Side-chain substitutions in a minibinder for CheD

The target is the probable chemoreceptor glutamine deamidase CheD from Candidatus Methanosuratincola.

Target sequence: MVDSIRDLVKGSLLVGMGEFGVSRDLPLSTLALGSCLAVLLYDPFNRIGGLLHGMLPTGKGKAFPKYLDYGIDMLLSKVTEAGGDRGMLVSGLVGGGTIFNLGGELAIGKRNIDFAKSYLKTLGIPILIEEVDGRRGRSLVFDVRTGRVLVMVSQPSIVQGIEAIEKV

Starting binder: MKILSKDLEKKIAKALKKIDINQKKLAKLYREVVEDGEPSKKVRKEFKKVKKKIAKYWKILADVEKEMEQ

Computed backbone of the complex, before any changes:
């Protein structure tokens, strides 16, 4: 898996900022998660997964997937519409990093993490994969066929190397 | 602001313990399911049962929080 990171990304469905995707076959990927939070939903029995690239906690009624409240609802709806069993879903969270900004700092990354955790709890969906917080940018590839999530971690201010962390 | 009764403290402690136990169990079951191509009906039922237990105790904690705000 790790030796094939480039191949896995090339064959993936890329989920951009404020977007989501659902797959039964192709891997799902998203790039450059700073304070944004990727939310994964996965049915490991039917091997159907979804990936959301969320940017803000709530839209207060605004219907855009960049808001985690709306985006998680849409992701859940679309995963179940694709055949995912609501009763079998688990979740994952990746990203939500904090730009280091002293004094009165508003940690949007932490707010995204806190909101998503609370919201998934109200939905009854456990979080089994967690690679959140910190000061590094992240990207991920989610292989729905195997249930594996590769988290690629880079330096916050310099893109010199990519460290791959496999999550199962 | 409301001071916790001993009954609410016990209820909170039990719920947190049950969530922790079942979360660890679910993580183990998840690894078995994703590593096994065809998990059994028993594994399916246990996975769903453990998920429901976690959700049950999360709801209990949410209800306690509501009660404390009244």

All structures and effects here are computed, not measured by experiment.

I'd welcome your opinion on whether Val34Thr + Phe47Tyr + Lys51His pushes the starting binder's predicted affinity up or down. Up. On the binder's second helix, Tyr47 gives up target Val90 but hydrogen-bonds to the Met88 backbone, while His51 keeps lysine's bonds to the Gly87 and Leu89 backbones. Thr34, on the first helix, loses a backbone bond to target Arg47. No substitution can be credited alone. This mutant becomes the template, the design on which further substitutions are made.

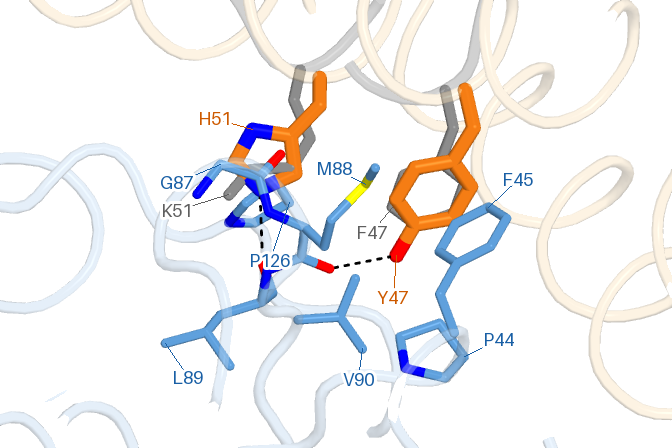
Lys51His and Phe47Tyr near target Pro44, Phe45, Met88 and Pro126, with old side chains gray, new ones orange and target residues blue. In every panel, a dashed line is a polar contact in that particular model; the text goes by what most predictions agree on, which may be fewer bonds.

Characterise the predicted effect of Tyr30Ile + Lys48Arg + Trp58Tyr on binding. Favourable: binding improves. Arg48 adds a salt bridge to target Asp85, and Tyr58 reaches Pro126 and hydrogen-bonds to the Ile127 backbone. Ile30 sheds contacts, including a bond to target Gly147, but still covers nonpolar Pro44 and Val90 and picks up Val168. All three enter the template.

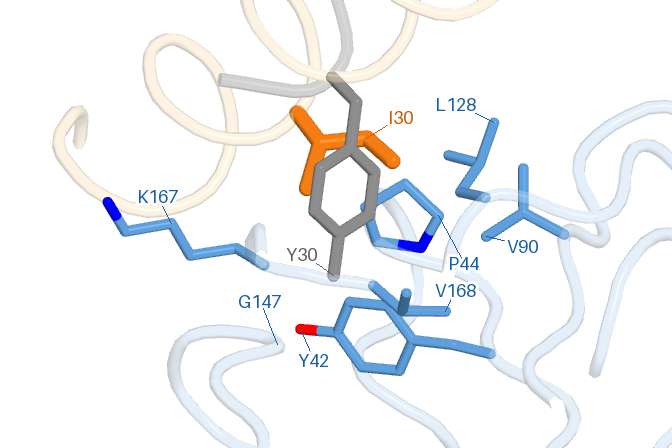
Tyr30Ile beside target Tyr42, Pro44, Val90 and Val168.

Is modelled binding gained or reduced with Leu26Val + Arg44Tyr + Arg48Lys? Reduced. Leu26, on the first helix, spans target Val90, Pro126 and Leu128; the shorter valine reaches only Leu128, probably leaving this hydrophobic patch underfilled. Lys48 loses the salt bridge, while Tyr44 lies against target Phe45 and Met88 as arginine does.

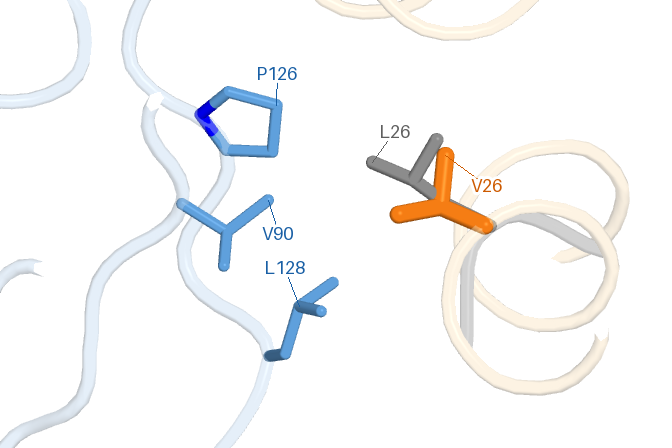
Leu26Val beside target Val90, Pro126 and Leu128.

What does Leu26Val + Val33Ile + Tyr47His do to the expected affinity? It lowers it sharply. Val26 again retreats to target Leu128, and the smaller, more polar His47 keeps the Met88 backbone bond but leaves Pro44. Ile33 matches valine's contacts. Thinner nonpolar packing from both helices is the likely cause.

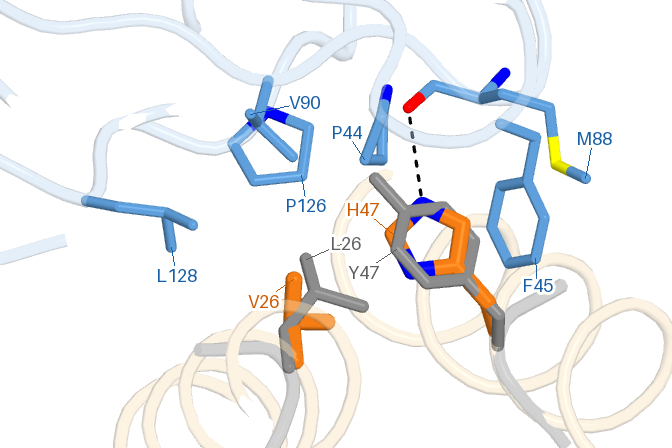
Tyr47His and Leu26Val near target Pro44, Phe45, Met88 and Leu128.

I'd welcome your view on whether Leu26Glu + Ala27Leu + Tyr47Leu moves predicted affinity up or down. Far down. The mutant cannot be placed reliably on the target, so its contacts are unknown. Plausibly, a carboxylate is costly to bury against target Val90, Pro126 and Leu128, and leucine cannot replace the ring at binder position 47.

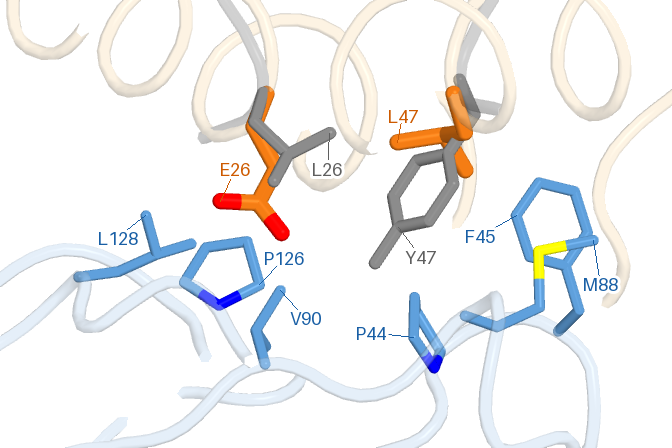
Leu26Glu and Tyr47Leu overlaid on the template's pose, near target Phe45, Met88, Val90 and Leu128.

Characterise the computed effect of Ala27Asp + Ile30Arg + Thr34Gly + Tyr58Lys on binding. Strongly unfavourable. Again no trustworthy pose emerges. Charges replace side chains that face largely nonpolar surface, and glycine removes threonine's packing against target Tyr42 and Thr146 and may loosen the helix. Any of these could contribute.

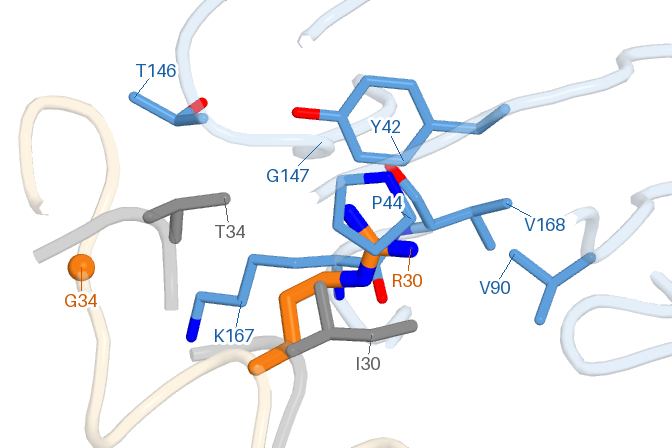
Ile30Arg and Thr34Gly overlaid on the template's pose, near target Tyr42, Pro44, Val90 and Thr146.

Is predicted binding gained or reduced with His51Gln + Ala55Leu + Tyr58Ile? Reduced. Gln51 preserves both backbone bonds, and Leu55 extends from target Gly124 to Pro126. Ile58, however, retains only target Lys121, losing Pro126 and the Ile127 bond, which may outweigh that gain. Binder Leu26 and Ile30 also lose some packing.

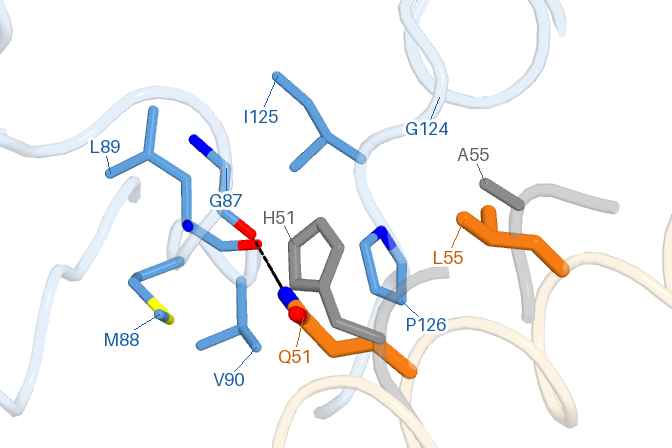
His51Gln and Ala55Leu near target Gly87, Leu89, Gly124 and Pro126.

What does Leu4Met + Gln23Asn + Ala27Ile + Glu65Lys do to modelled affinity? It raises it. Ala27 only grazes target Leu128, whereas isoleucine settles against both Leu128 and Val168, extending the first helix's hydrophobic face. That is the most visible gain, though it is not tested alone. Asn23 keeps glutamine's bond to the target Ile127 backbone, and binder positions 4 and 65 make no lasting contact. All four join the template.

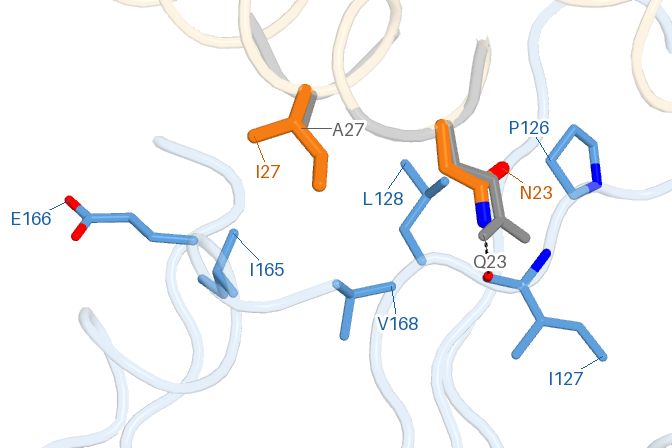
Gln23Asn and Ala27Ile near target Ile127, Leu128 and Val168.

Would you say Arg31Gln + Tyr47Ile + Arg48Ala pushes expected affinity up or down? Down. Ile47 holds only target Met88, giving up Pro44, Phe45 and the backbone bond, which again suggests that a broad ring fits best. Gln31 trades a salt bridge with target Glu166 for contact with Val168. Ala48 releases target Asp85, although binder Arg44 takes it over.

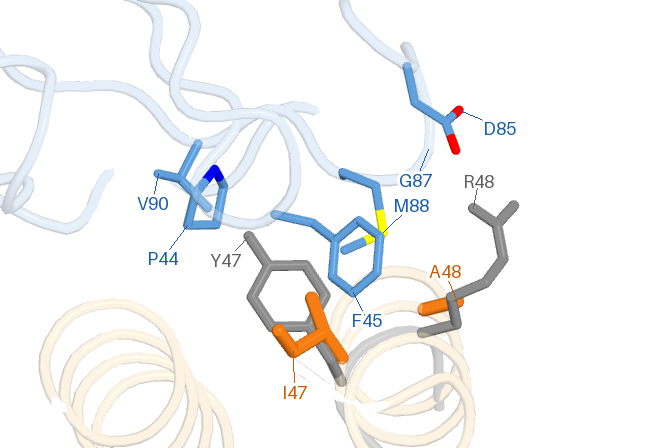
Tyr47Ile and Arg48Ala near target Pro44, Phe45, Asp85 and Met88.

Characterise the predicted effect of Val43Thr + Glu46Ala + Ile54Val on binding. Neutral: binding is essentially unaltered. On the second helix, position 43 merely brushes target Phe45, position 46 has no steady partner, and Val54 still rests on target Pro126. Binder Leu26 and Ile30 slip off target Val90 without evident cost. The template stays.

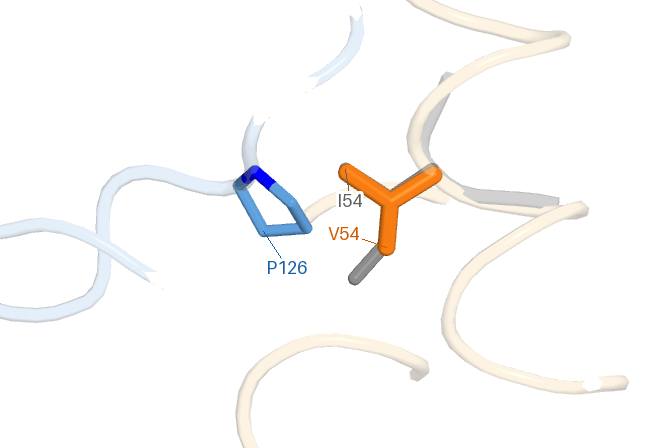
Ile54Val beside target Pro126.

Is computed binding gained or reduced with Asn23Trp + Ile30Asn + Tyr58Met? Greatly reduced. Trp23 and Met58 both find packing around target Pro126, but neither hydrogen-bonds to the Ile127 backbone as its predecessor does. Polar Asn30 abandons target Pro44 and Val90 for Leu128. The added packing apparently cannot repay these losses.

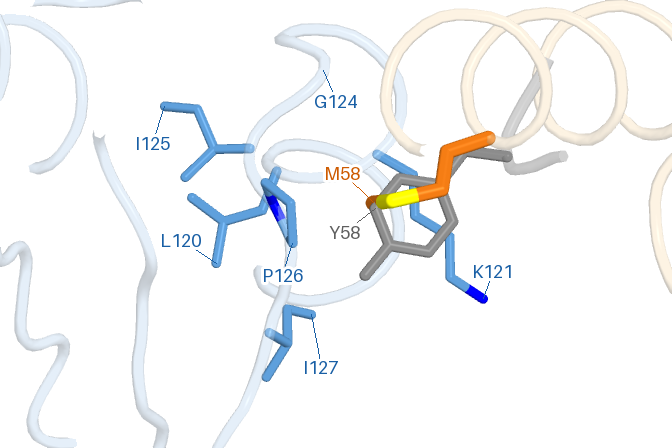
Tyr58Met near target Lys121, Ile125, Pro126 and Ile127.

What does Arg31Met + Glu35Tyr + Ile54Leu do to predicted affinity? It lowers it. Arg31 and Glu35, on the first helix, pair with target Glu166 and Arg148 respectively; their uncharged replacements find no stable partner. Leu54 still touches target Pro126, so the lost salt bridges are the likelier explanation.

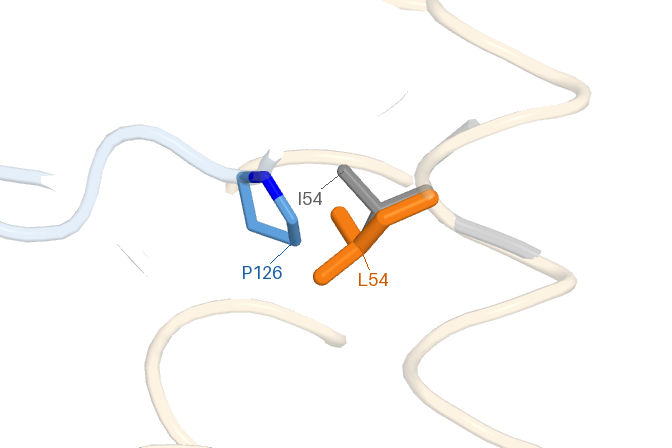
Ile54Leu beside target Pro126.

I'd welcome your opinion on whether Lys24His + Ile27Leu + Arg31Ile + Tyr47Trp sends modelled affinity up or down. Down. Trp47 keeps tyrosine's contacts and adds target Val90, but binder Leu26 and Ile30 lose that same residue. Leu27 no longer reaches target Val168, Ile31 forfeits the Glu166 salt bridge, and position 24 stays out of contact. The decline therefore need not come from tryptophan.

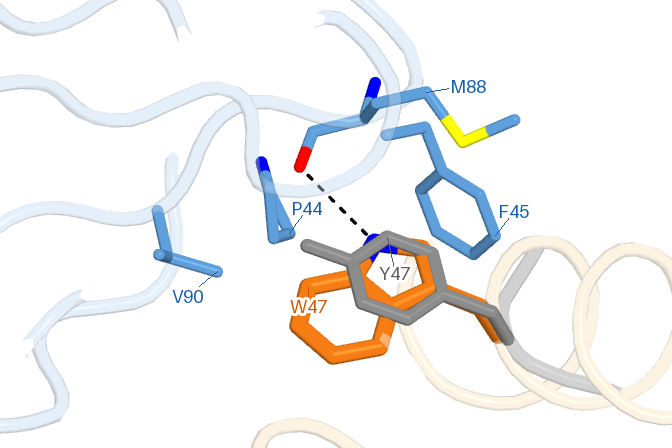
Tyr47Trp beside target Pro44, Phe45, Met88 and Val90.

Characterise the expected effect of Arg44Lys + Arg48Val + Ala55Leu on binding. Neutral: little changes. Lys44 keeps target Phe45 and Met88, Val48 keeps Met88 but drops Asp85, and Leu55 adds Pro126. Either that salt bridge matters little or the extra packing offsets it. The template is retained.

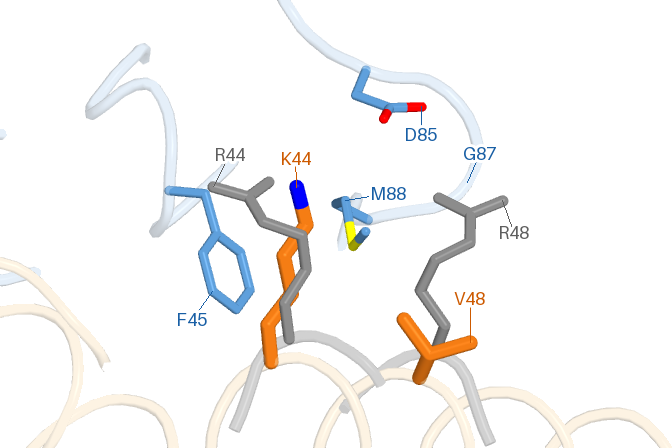
Arg44Lys and Arg48Val near target Phe45, Asp85 and Met88.

Is predicted binding gained or reduced with Gly37Asn + Tyr47Phe + Arg48Glu? Neither; it is about the same. Phe47 covers target Pro44, Phe45 and Met88 without the hydrogen bond, suggesting that the ring matters more than the hydroxyl. Glu48 cannot pair with target Asp85, but binder Arg44 steps in. Asn37, in the loop between the helices, scarcely meets target Arg47. None is carried forward.

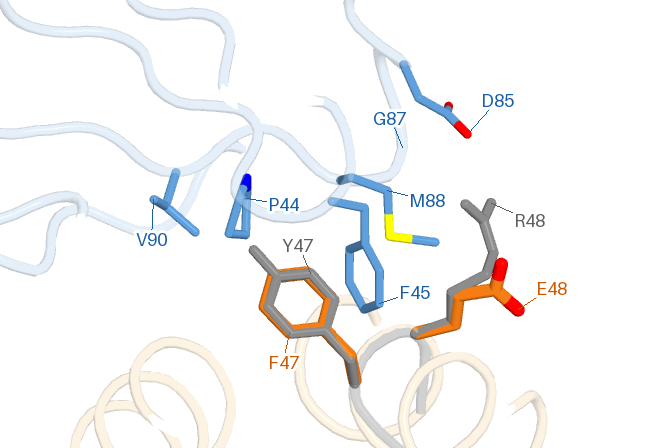
Tyr47Phe and Arg48Glu near target Pro44, Phe45, Asp85 and Met88.

What does Asn23Gln + Arg48Lys + Tyr58Trp do to computed affinity? It lowers it. These returns to the starting residues remove the bonds from positions 23 and 58 to the target Ile127 backbone, along with Tyr58's packing on Pro126 and the Asp85 salt bridge. Since other mutants tolerate changes at binder position 48, the losses around Ile127 probably matter more.

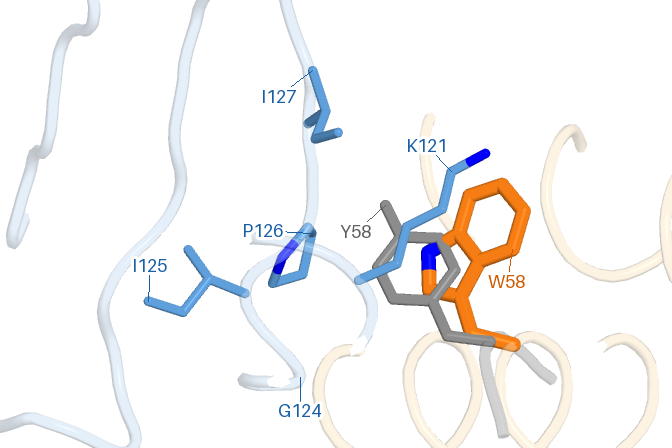
Tyr58Trp near target Lys121, Pro126 and Ile127.

The best design overall, predicted to bind far better than the start, carries Leu4Met + Gln23Asn + Ala27Ile + Tyr30Ile + Val34Thr + Phe47Tyr + Lys48Arg + Lys51His + Trp58Tyr + Glu65Lys.

Final binder: MKIMSKDLEKKIAKALKKIDINNKKLIKLIREVTEDGEPSKKVRKEYRKVHKKIAKYYKILADVKKEMEQ

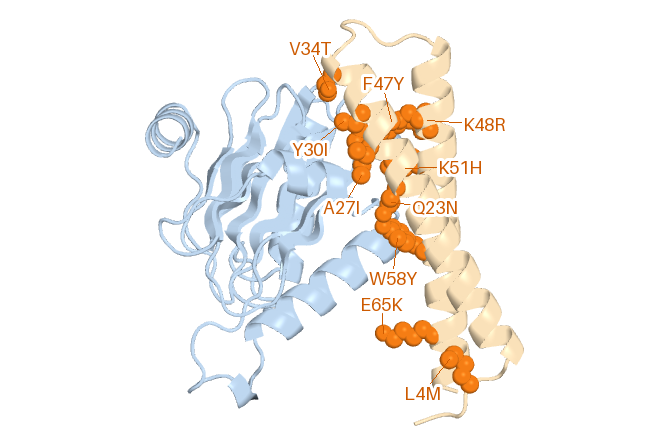
The final complex, with the target pale blue, the binder pale orange and side chains that differ from the start as orange spheres.

The predictions favour a binder that covers this target's nonpolar surface and hydrogen-bonds to its exposed backbone. On the first helix, that means leucine at 26 and isoleucine at 27 and 30, against target Pro44, Val90, Pro126, Leu128 and Val168, with Arg31 and Glu35 pairing with target Glu166 and Arg148. On the second, it means tyrosine or phenylalanine at 47, over target Pro44, Phe45 and Met88. Binder Asn23 and Tyr58 supply bonds to the target Ile127 backbone, and His51 to those of Gly87 and Leu89. Binder positions 44, 48, 54 and 55 appear more forgiving. Since every mutant combines substitutions, these preferences are inferences, but the predictions disfavour shortening Leu26, putting polar or charged groups at 26, 27 or 30, using a smaller or aliphatic side chain at 47, and giving up the Ile127 bonds or the first helix's salt bridges.